Mutations in an antibody Fv against a gammaproteobacterial orphan protein, design by design

Target, an orphan protein from Gammaproteobacteria (possibly one domain of it): MNNIELSESGNKLAEEIDRLACDYHIKSDQHEILKWEASILWAKSKDLIEDCGLLETLKDSTLLSKWGSYLVKEIPEVAIKVEEFHQHYNRIKSR
Starting antibody Fv, with H: for the heavy chain and L: for the light, each numbered sequentially: VH: QVQLQESGPGLVKPSETLSLTCTVSGGSISSYYWTWIRQPPGKGLEWIGYIYNREDTSYNPSLKSRVTISVDTSKSQFSLKLSSVTAADTAVYYCATSLGGHPFGKHALGVWGHGTTVTVSS VL: DIQMTQSPSSVSASVGDRVTITCRASQGFDFKLAWYQQKPGKAPKLLIYAADILQSGVPSRFSGSGSGTDFTLTISSLQPEDFATYYCQQSSNGVYTFGQGTKVEIK

Folding the sequences together gives this model.
């Protein structure tokens, strides 16, 4: 899967997750988790095309590890798709 | 840097409405959780509520029926109204806000005002 | 509603001591816990957010740990300026709850 195909996949997954957030109360932890995950997917999808980099908050390994663990625990079906995308992204960016 | 300052009357009579204003300076007031906290003399911190994005509010369930938080963007201010006050509402009132952004930190109150003492007495 | 219980209520310690404060939630939430320091007559100051992330400008002798229901603030080597009351705060589901506070006194 090349950068363009992965970027399109990331944008589609972000849209699905953003839409799923609407199934939860706006103040719920699930809504907050899903909205933030969508923003990460959009940022990485943009970076794949524009090579513009990520915000420093998205590079913090401690925050990313906490985020990944929380997502697996709370919304496991979404976590599987998200993990696959991030693994592909990391493989492309590992040069 | 964002700075916050509380203002309002220091003395309020029982059964009246406590009204406080927090003035925001030194930064943008967009997309932050504009928060009120109080501290009765010699006691701990109690969250009153917040307003996000001008109209999205969350209130302490024990105070919810008496609390209104609102924003006036033209004056860079947000306010607290607490109705039907009693002596139990005597406290130092703080305004505070998060720096916004990341969901892990967006509810952490990184900026605080100096606090204003409100006494409820006849 | 999540209740937050801090322990101890107070601790008396000497300069250079390691001080540990705990905060326990009545229900599990994960990492949305913050720690504040409050000196007499002053507003609280944020020390730690997301359970263990140090706020900018806070000395590295402060650290946080924990998840689920049990959280800890540690001061590795107590300094004279650390005399204060410390509060934890959770923010699950858009509702904030503070612990009752822990007073740290210099022996």
């Amino acid at each position: 899967m090349n950068n363009i195909e992965l970027s399109e996949s990331g944008n589609k997954l972000a849209e699905e997750i953003d839409r799923l957030a609407c199934d939860y109360h706006i103040k719920s932890d699930q809504h907050e988790i899903l909205k933030w995950e969508a923003s990460i997917l959009w940022a990485k999808s943009k970076d794949l095309i524009e090579d513009c980099g990520l915000l420093e908050t998205l590079k913090d390994s401690t925050l990313l590890s906490k985020w990944g663990s929380y997502l697996v625990k709370e919304i496991p079906e979404v976590a599987i798709k998200v993990e696959e995308f991030h693994q592909h992204y990391n493989r492309i960016k590992s040069r | 840097q964002v700075q916050l300052q509380e203002s309002g009357p220091g003395l309020v009579k029982p059964s009246e409405t406590l009204s406080l204003t927090c003035t925001v300076s030194g930064g943008s007031i967009s997309s932050y959780y504009w928060t009120w906290i109080r501290q009765p003399p010699g006691k701990g911190l109690e969250w009153i509520g917040y307003i996000y994005n001008r109209e999205d509010t969350s209130y302490n369930p024990s105070l919810k029926s008496r609390v209104t938080i609102s924003v006036d963007t033209s004056k860079s201010q947000f306010s607290l109204k607490l109705s039907s006050v009693t002596a139990a509402d005597t406290a130092v009132y703080y305004c505070a806000t998060s720096l916004g952004g990341h969901p892990f930190g967006k509810h952490a109150l990184g900026v605080w005002g100096h606090g204003t003492t409100v006494t409820v007495s006849s | 509603d999540i209740q937050m219980t801090q322990s101890p209520s107070s601790v008396s310690a000497s300069v250079g001591d390691r001080v540990t404060i705990t905060c326990r939630a009545s229900q599990g939430f994960d990492f949305k816990l913050a720690w504040y320091q409050q000196k007499p007559g002053k507003a609280p100051k944020l020390l730690i957010y997301a359970a263990d992330i140090l706020q900018s400008g806070v000395p590295s002798r402060f650290s946080g740990s924990g998840s689920g229901t049990d959280f800890t603030l540690t001061i590795s080597s107590l300094q004279p300026e650390d005399f204060a009351t410390y509060y934890c705060q959770q923010s699950s589901n858009g509702v904030y709850t503070f612990g009752q506070g822990t007073k740290v006194e210099i022996k």
Everything said here about structure and binding is computed, not measured at the bench.

Note re L:G94D: it is predicted to weaken affinity for the target, so the starting antibody stays the working design. The mutation sits in CDR-L3 and swaps glycine, which has no side chain, for a negatively charged aspartate. Neither the starting antibody nor this variant has a pose I would trust, so there are no contacts to compare before and after, and the structures don't explain the drop.

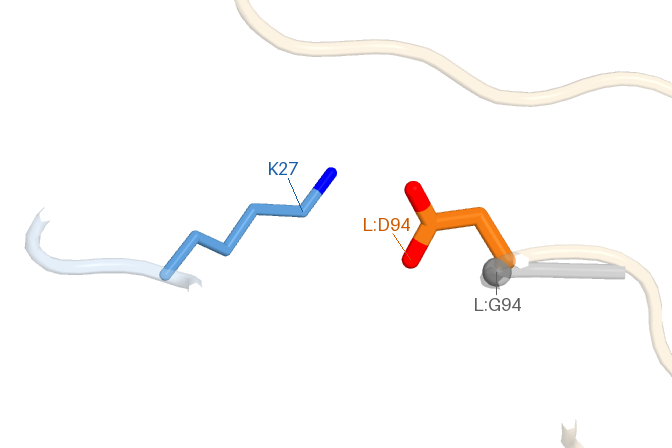
Close-up of L:G94D with target Lys27, the old binder laid onto the new pose; the old side chain is gray, the new one orange and the target blue. Here and below, any dashes link polar atoms that lie close in one sampled model; the text counts only contacts that most of the models share.

L:A50P together with L:A51I: probably a worse binder, by prediction, and the working design is unchanged. Both mutations are in CDR-L2. Proline stiffens the backbone and isoleucine is much bulkier than alanine, so a disturbed loop is a fair guess. It is only a guess, because the placement on the target is unreliable both before and after. The two changes come as a pair, so the loss can't be assigned to either one.

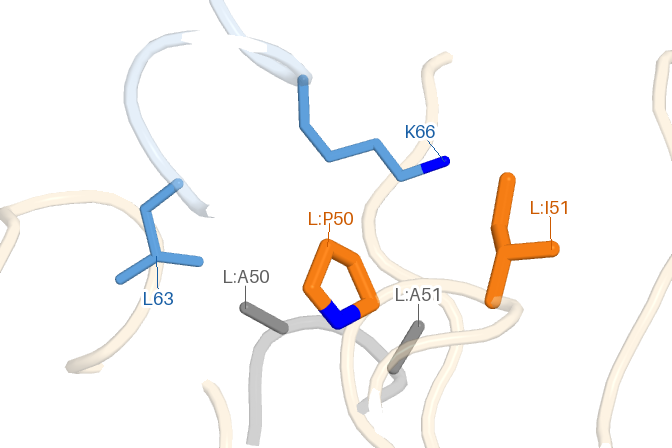
Close-up of L:A50P and L:A51I, with target Leu63 and Lys66.

Consider H:F104E plus L:F31L, a pair that is predicted to leave binding about where it was. It is not carried forward. H:104 is in CDR-H3 and L:31 in CDR-L1. In the variant's modelled pose, H:Glu104 hydrogen-bonds to target Trp67 and rests against it, while L:Leu31 packs against target Lys66, Trp67 and Tyr70. That looks like a decent set of contacts, but the working design has no reliable pose to set it against, so we can't say what the two phenylalanines were doing. One mutation may also be masking the other.

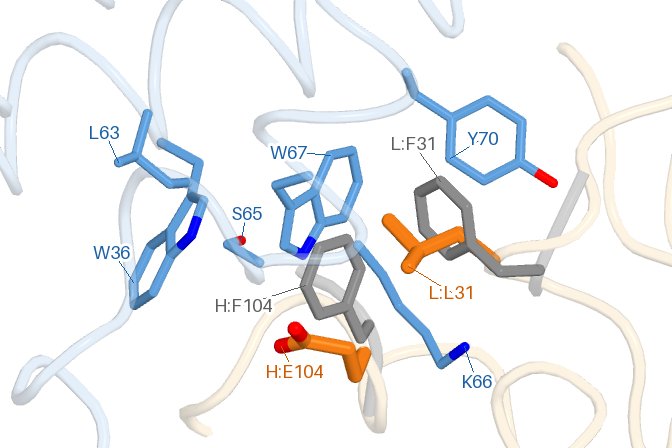
Close-up of H:F104E and L:F31L, with target Trp36, Leu63, Ser65, Lys66, Trp67 and Tyr70.

In the H:G101E, L:D30E variant, the interaction with the target is predicted to be strengthened by a large margin, and this becomes the working design. H:Glu101, in CDR-H3, makes only slight contact with target Trp36. L:Glu30, in CDR-L1, does more: it packs against target Tyr70 and Lys73 and forms a salt bridge with Lys73, although target Glu74 is near enough to repel it a little. Glutamate carries the same charge as aspartate on a longer side chain, so better reach to the lysine may be part of the gain. The mutations were made together, though, so that credit stays provisional.

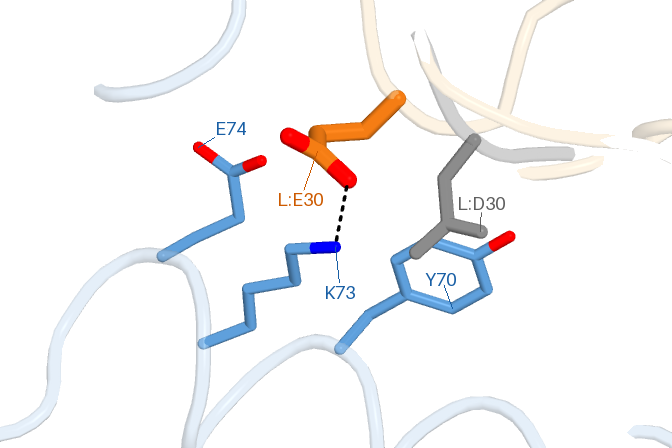
Close-up of L:D30E, with target Tyr70, Lys73 and Glu74.

Under L:G94L, the interface with the target is predicted to become much weaker, and the working design stays put. This is the CDR-L3 glycine again, now with a pose to look at: L:Gly94 lies next to target Lys27 and touches it only lightly. With leucine there, the model no longer settles on a convincing pose. My inference is that the spot has little room for a side chain, which would also fit the poorer prediction for aspartate.

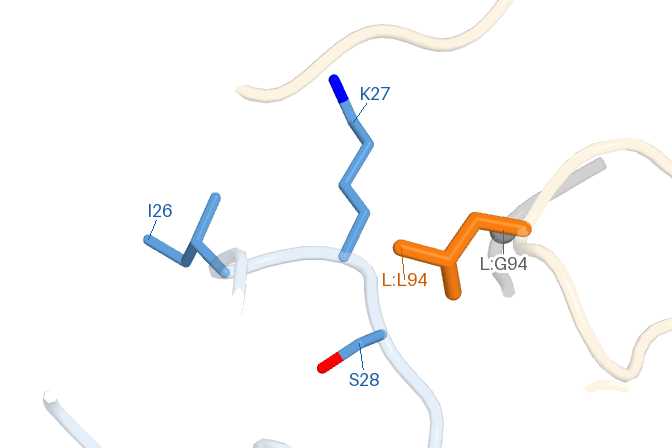
Close-up of L:G94L with target Ile26, Lys27 and Ser28, the variant laid onto the earlier design's pose.

Note re H:H102L: predicted affinity for the target falls a long way, and the mutation is dropped. H:His102 is in CDR-H3, and in the working design it packs against target Trp36, Leu63 and Trp67. Leucine is greasy enough for such a surface, yet the variant has no dependable pose. What leucine lacks is a flat aromatic ring, and that may be what matters between two tryptophans.

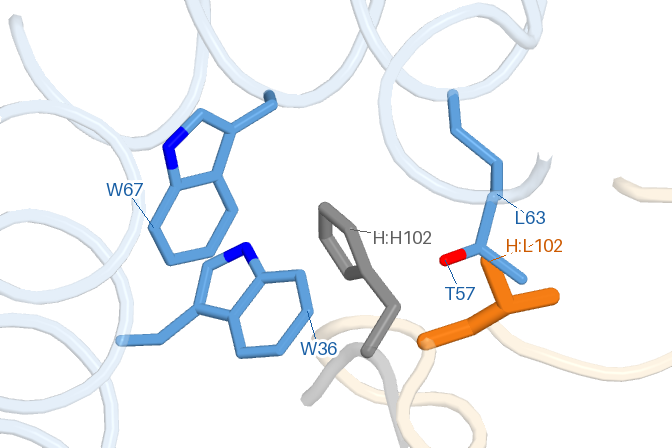
Close-up of H:H102L with target Trp36, Thr57, Leu63 and Trp67, the variant laid onto the earlier design's pose.

H:K106R: probably a better binder, according to the prediction, and it is carried forward. This CDR-H3 lysine packs against target Glu32 and forms a salt bridge with it. Arginine keeps the salt bridge but not the packing. Other contacts shift too: L:Phe31 now packs on target Lys66, L:Ile53 on target Leu63, and the backbone of L:Gly94 hydrogen-bonds with the backbone of target Lys27. L:Glu30 also moves clear of target Glu74. Keeping a positive charge opposite Glu32 makes sense, but the improvement over lysine may come largely from these knock-on changes.

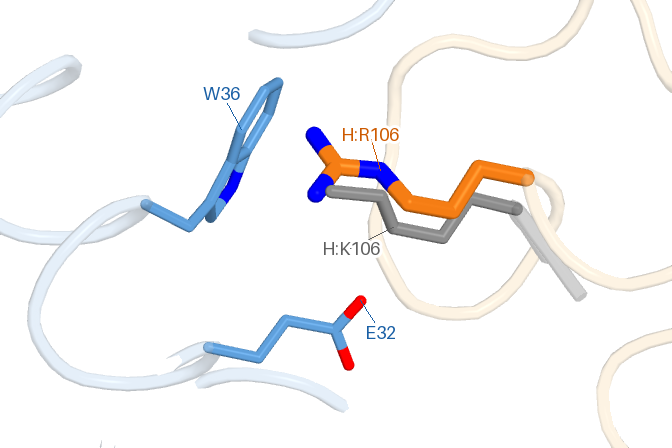
Close-up of H:K106R, with target Glu32 and Trp36.

Consider H:H102K, which is predicted to worsen binding severely; the working design stands. As before, H:His102 starts out packed on target Trp36, Leu63 and Trp67, and as with leucine, the replacement leaves no pose worth trusting. Lysine is flexible and charged, a poor match for a greasy, aromatic patch. Like leucine, it also has no ring.

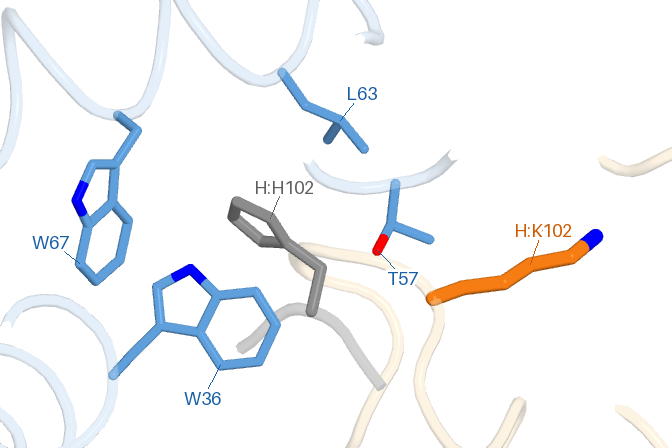
Close-up of H:H102K with target Trp36, Thr57, Leu63 and Trp67, the variant laid onto the earlier design's pose.

In the L:F31Y variant, the interaction with the target is predicted to be strengthened, and tyrosine joins the working design. The position is in CDR-L1, and both side chains pack on the same two residues, target Lys66 and Tyr70. Elsewhere, H:Phe104 and L:Ile53 each lose their packing on target Leu63. The contact list therefore doesn't explain the gain. Tyrosine keeps the ring and adds a polar hydroxyl, which may suit this mixed surface better, but no new hydrogen bond shows up to prove it.

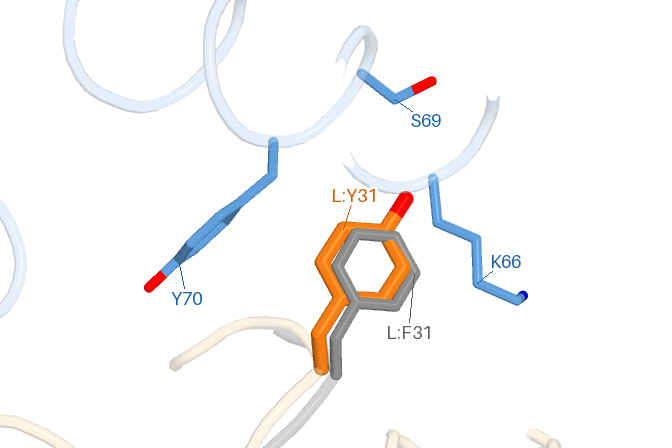
Close-up of L:F31Y, with target Lys66, Ser69 and Tyr70.

Under H:Y33K, the interface with the target is predicted to become far weaker, so tyrosine stays. H:Tyr33 is in CDR-H1 and only grazes target Glu32. On charge alone, a lysine near a glutamate sounds attractive, yet the variant has no reliable pose. Such a slight contact doesn't account for so large a loss. The tyrosine may matter more for the shape of the binding site than for what it touches.

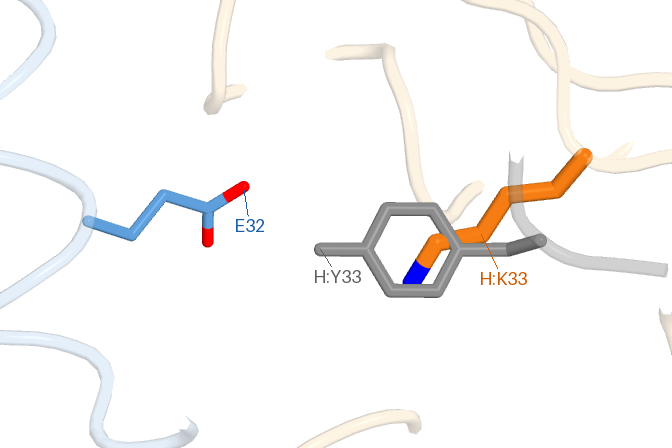
Close-up of H:Y33K, with target Glu32.

Note re H:P103Y: it is predicted to weaken affinity for the target drastically, and it goes no further. H:Pro103, in CDR-H3, packs against target Glu32, Trp36 and Trp67. Tyrosine is aromatic and often does well in antibody interfaces, but here the pose is lost. The likeliest reason is size: the compact proline is already in close contact, and a much larger side chain may not fit.

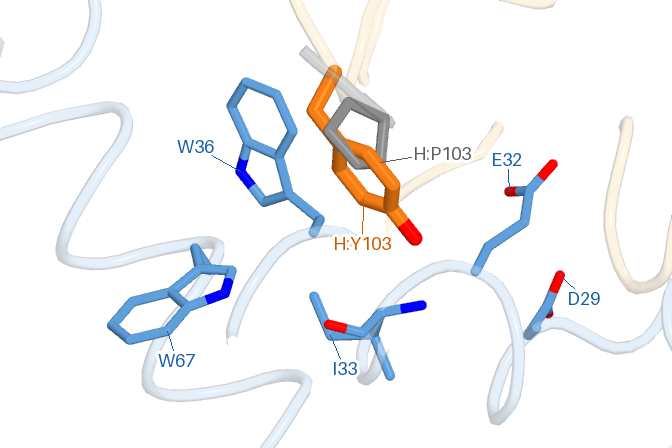
Close-up of H:P103Y, with target Asp29, Glu32, Ile33, Trp36 and Trp67.

H:Y33P: probably a worse binder, again by prediction, and not adopted. The light touch of H:Tyr33 on target Glu32 disappears, and proline makes no lasting contact of its own. Meanwhile H:Glu101 picks up packing on target Trp36 and L:Ile53 on target Leu63, so the contacts don't explain the loss. Proline and lysine both remove the aromatic ring, which is consistent with the tyrosine having a supporting role in CDR-H1.

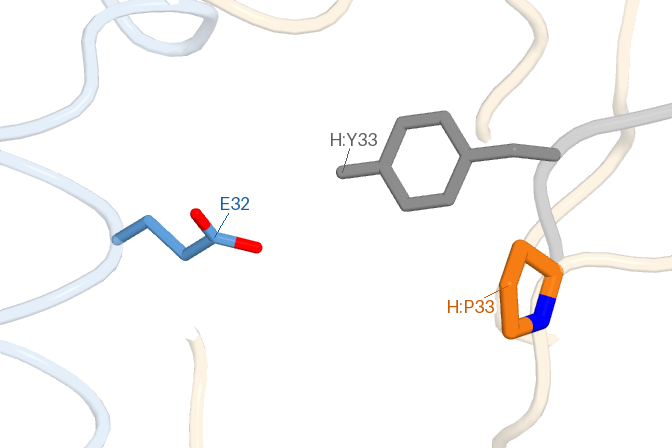
Close-up of H:Y33P, with target Glu32.

Consider L:Y49W with L:V95I, a pair that is predicted to improve binding and becomes part of the working design. L:49 is a framework position and L:95 is in CDR-L3; neither original residue has a steady contact with the target. L:Trp49 now packs on target Leu63, and L:Ile53 gains packing on target Thr62. L:Ile95 still touches nothing on the target. A larger aromatic surface against a leucine is a plausible source of the gain, but the isoleucine could be helping indirectly, and nothing here separates the two.

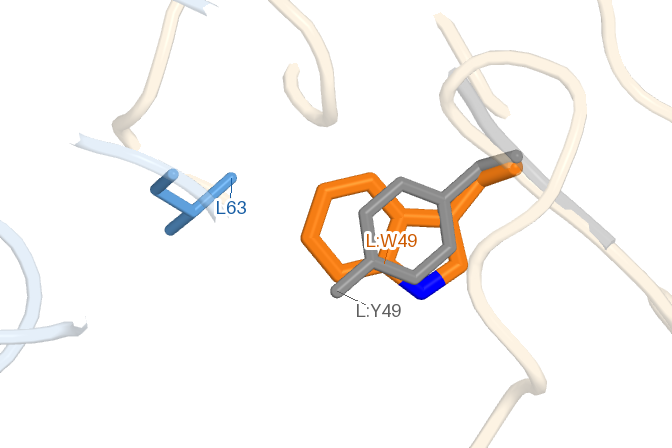
Close-up of L:Y49W, with target Leu63.

In the H:F104P, L:Y31F variant, the interaction with the target is predicted to be greatly weakened, so both positions keep their residues. H:Phe104, in CDR-H3, packs on target Lys66, Trp67 and Tyr70; H:Pro104 has no steady contact. L:Phe31 keeps its packing on target Tyr70 but loses Lys66. H:His102 also loses target Trp67, while L:Ala50 gains contact with Lys66. Losing the large ring at H:104 looks like the bigger injury, though this pair alone can't show that.

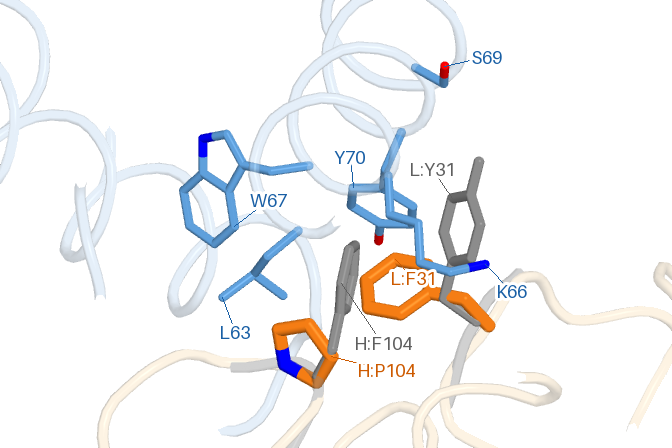
Close-up of H:F104P and L:Y31F, with target Leu63, Lys66, Trp67, Ser69 and Tyr70.

Under H:F104P alone, the interface with the target is also predicted to become much weaker, and phenylalanine stays. So this mutation is enough for a large loss without any change at L:31. H:Pro104 packs only on target Leu63, in place of Lys66, Trp67 and Tyr70. H:Ser58 lets go of target Lys27, and H:His102 again loses Trp67. New packing from L:Lys32 on target Asp29 and from L:Ala50 on Lys66 doesn't make up for it. Proline is probably too small to cover what the phenylalanine ring covers.

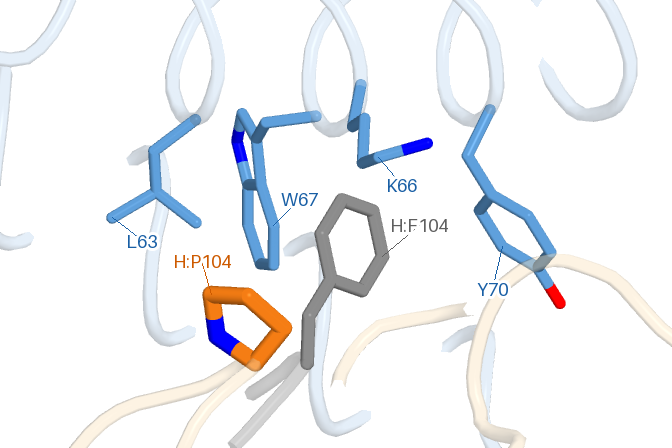
Close-up of H:F104P, with target Leu63, Lys66, Trp67 and Tyr70.

Note re H:R106E: predicted affinity for the target drops sharply, and arginine is retained. H:Arg106 has a salt bridge with target Glu32. Glutamate puts a negative charge near another negative charge, and its hydrogen bond and packing with target Trp36 don't compensate. H:His102 shifts as well, leaving Trp36, Leu63 and Trp67 for target Thr57. Charge repulsion is the simplest explanation.

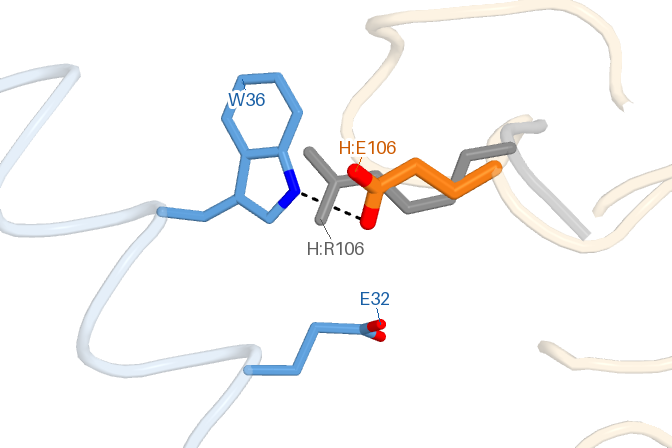
Close-up of H:R106E, with target Glu32 and Trp36.

The best design overall is therefore the one carrying H:G101E, H:K106R, L:D30E, L:F31Y, L:Y49W and L:V95I, predicted to bind far better than the starting antibody.
Final design: VH: QVQLQESGPGLVKPSETLSLTCTVSGGSISSYYWTWIRQPPGKGLEWIGYIYNREDTSYNPSLKSRVTISVDTSKSQFSLKLSSVTAADTAVYYCATSLGEHPFGRHALGVWGHGTTVTVSS VL: DIQMTQSPSSVSASVGDRVTITCRASQGFEYKLAWYQQKPGKAPKLLIWAADILQSGVPSRFSGSGSGTDFTLTISSLQPEDFATYYCQQSSNGIYTFGQGTKVEIK

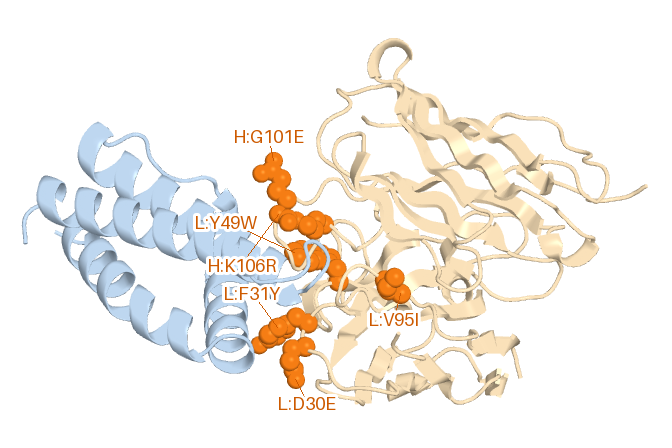
The whole final complex, target pale blue and binder pale orange, with the side chains that differ from the start as orange spheres.

So what does this target want from a binder? The predictions favor a CDR-H3 that covers the greasy, aromatic patch around target Trp36, Leu63 and Trp67. Keep histidine at H:102, since both leucine and lysine fail there, and keep the compact proline at H:103. Phenylalanine at H:104 is favored over proline; glutamate there was only seen alongside another mutation, before there was a pose to trust. H:106 wants a positive charge facing target Glu32, with arginine ahead of lysine and glutamate a bad choice.

On the light chain, an aromatic residue at L:31 suits target Lys66 and Tyr70, with tyrosine favored over phenylalanine. Glutamate at L:30 pairs with target Lys73, and tryptophan at L:49 packs on Leu63, but both arrived with partner mutations, so hold those lessons loosely. Leave L:94 as glycine, and keep H:Tyr33 even though it hardly meets the target. The final model also has salt bridges from L:Lys32 to target Asp29 and Glu32 and from L:Asp52 to target Lys66. Those binder residues were never varied, so they look worth keeping but remain untested even in the computations.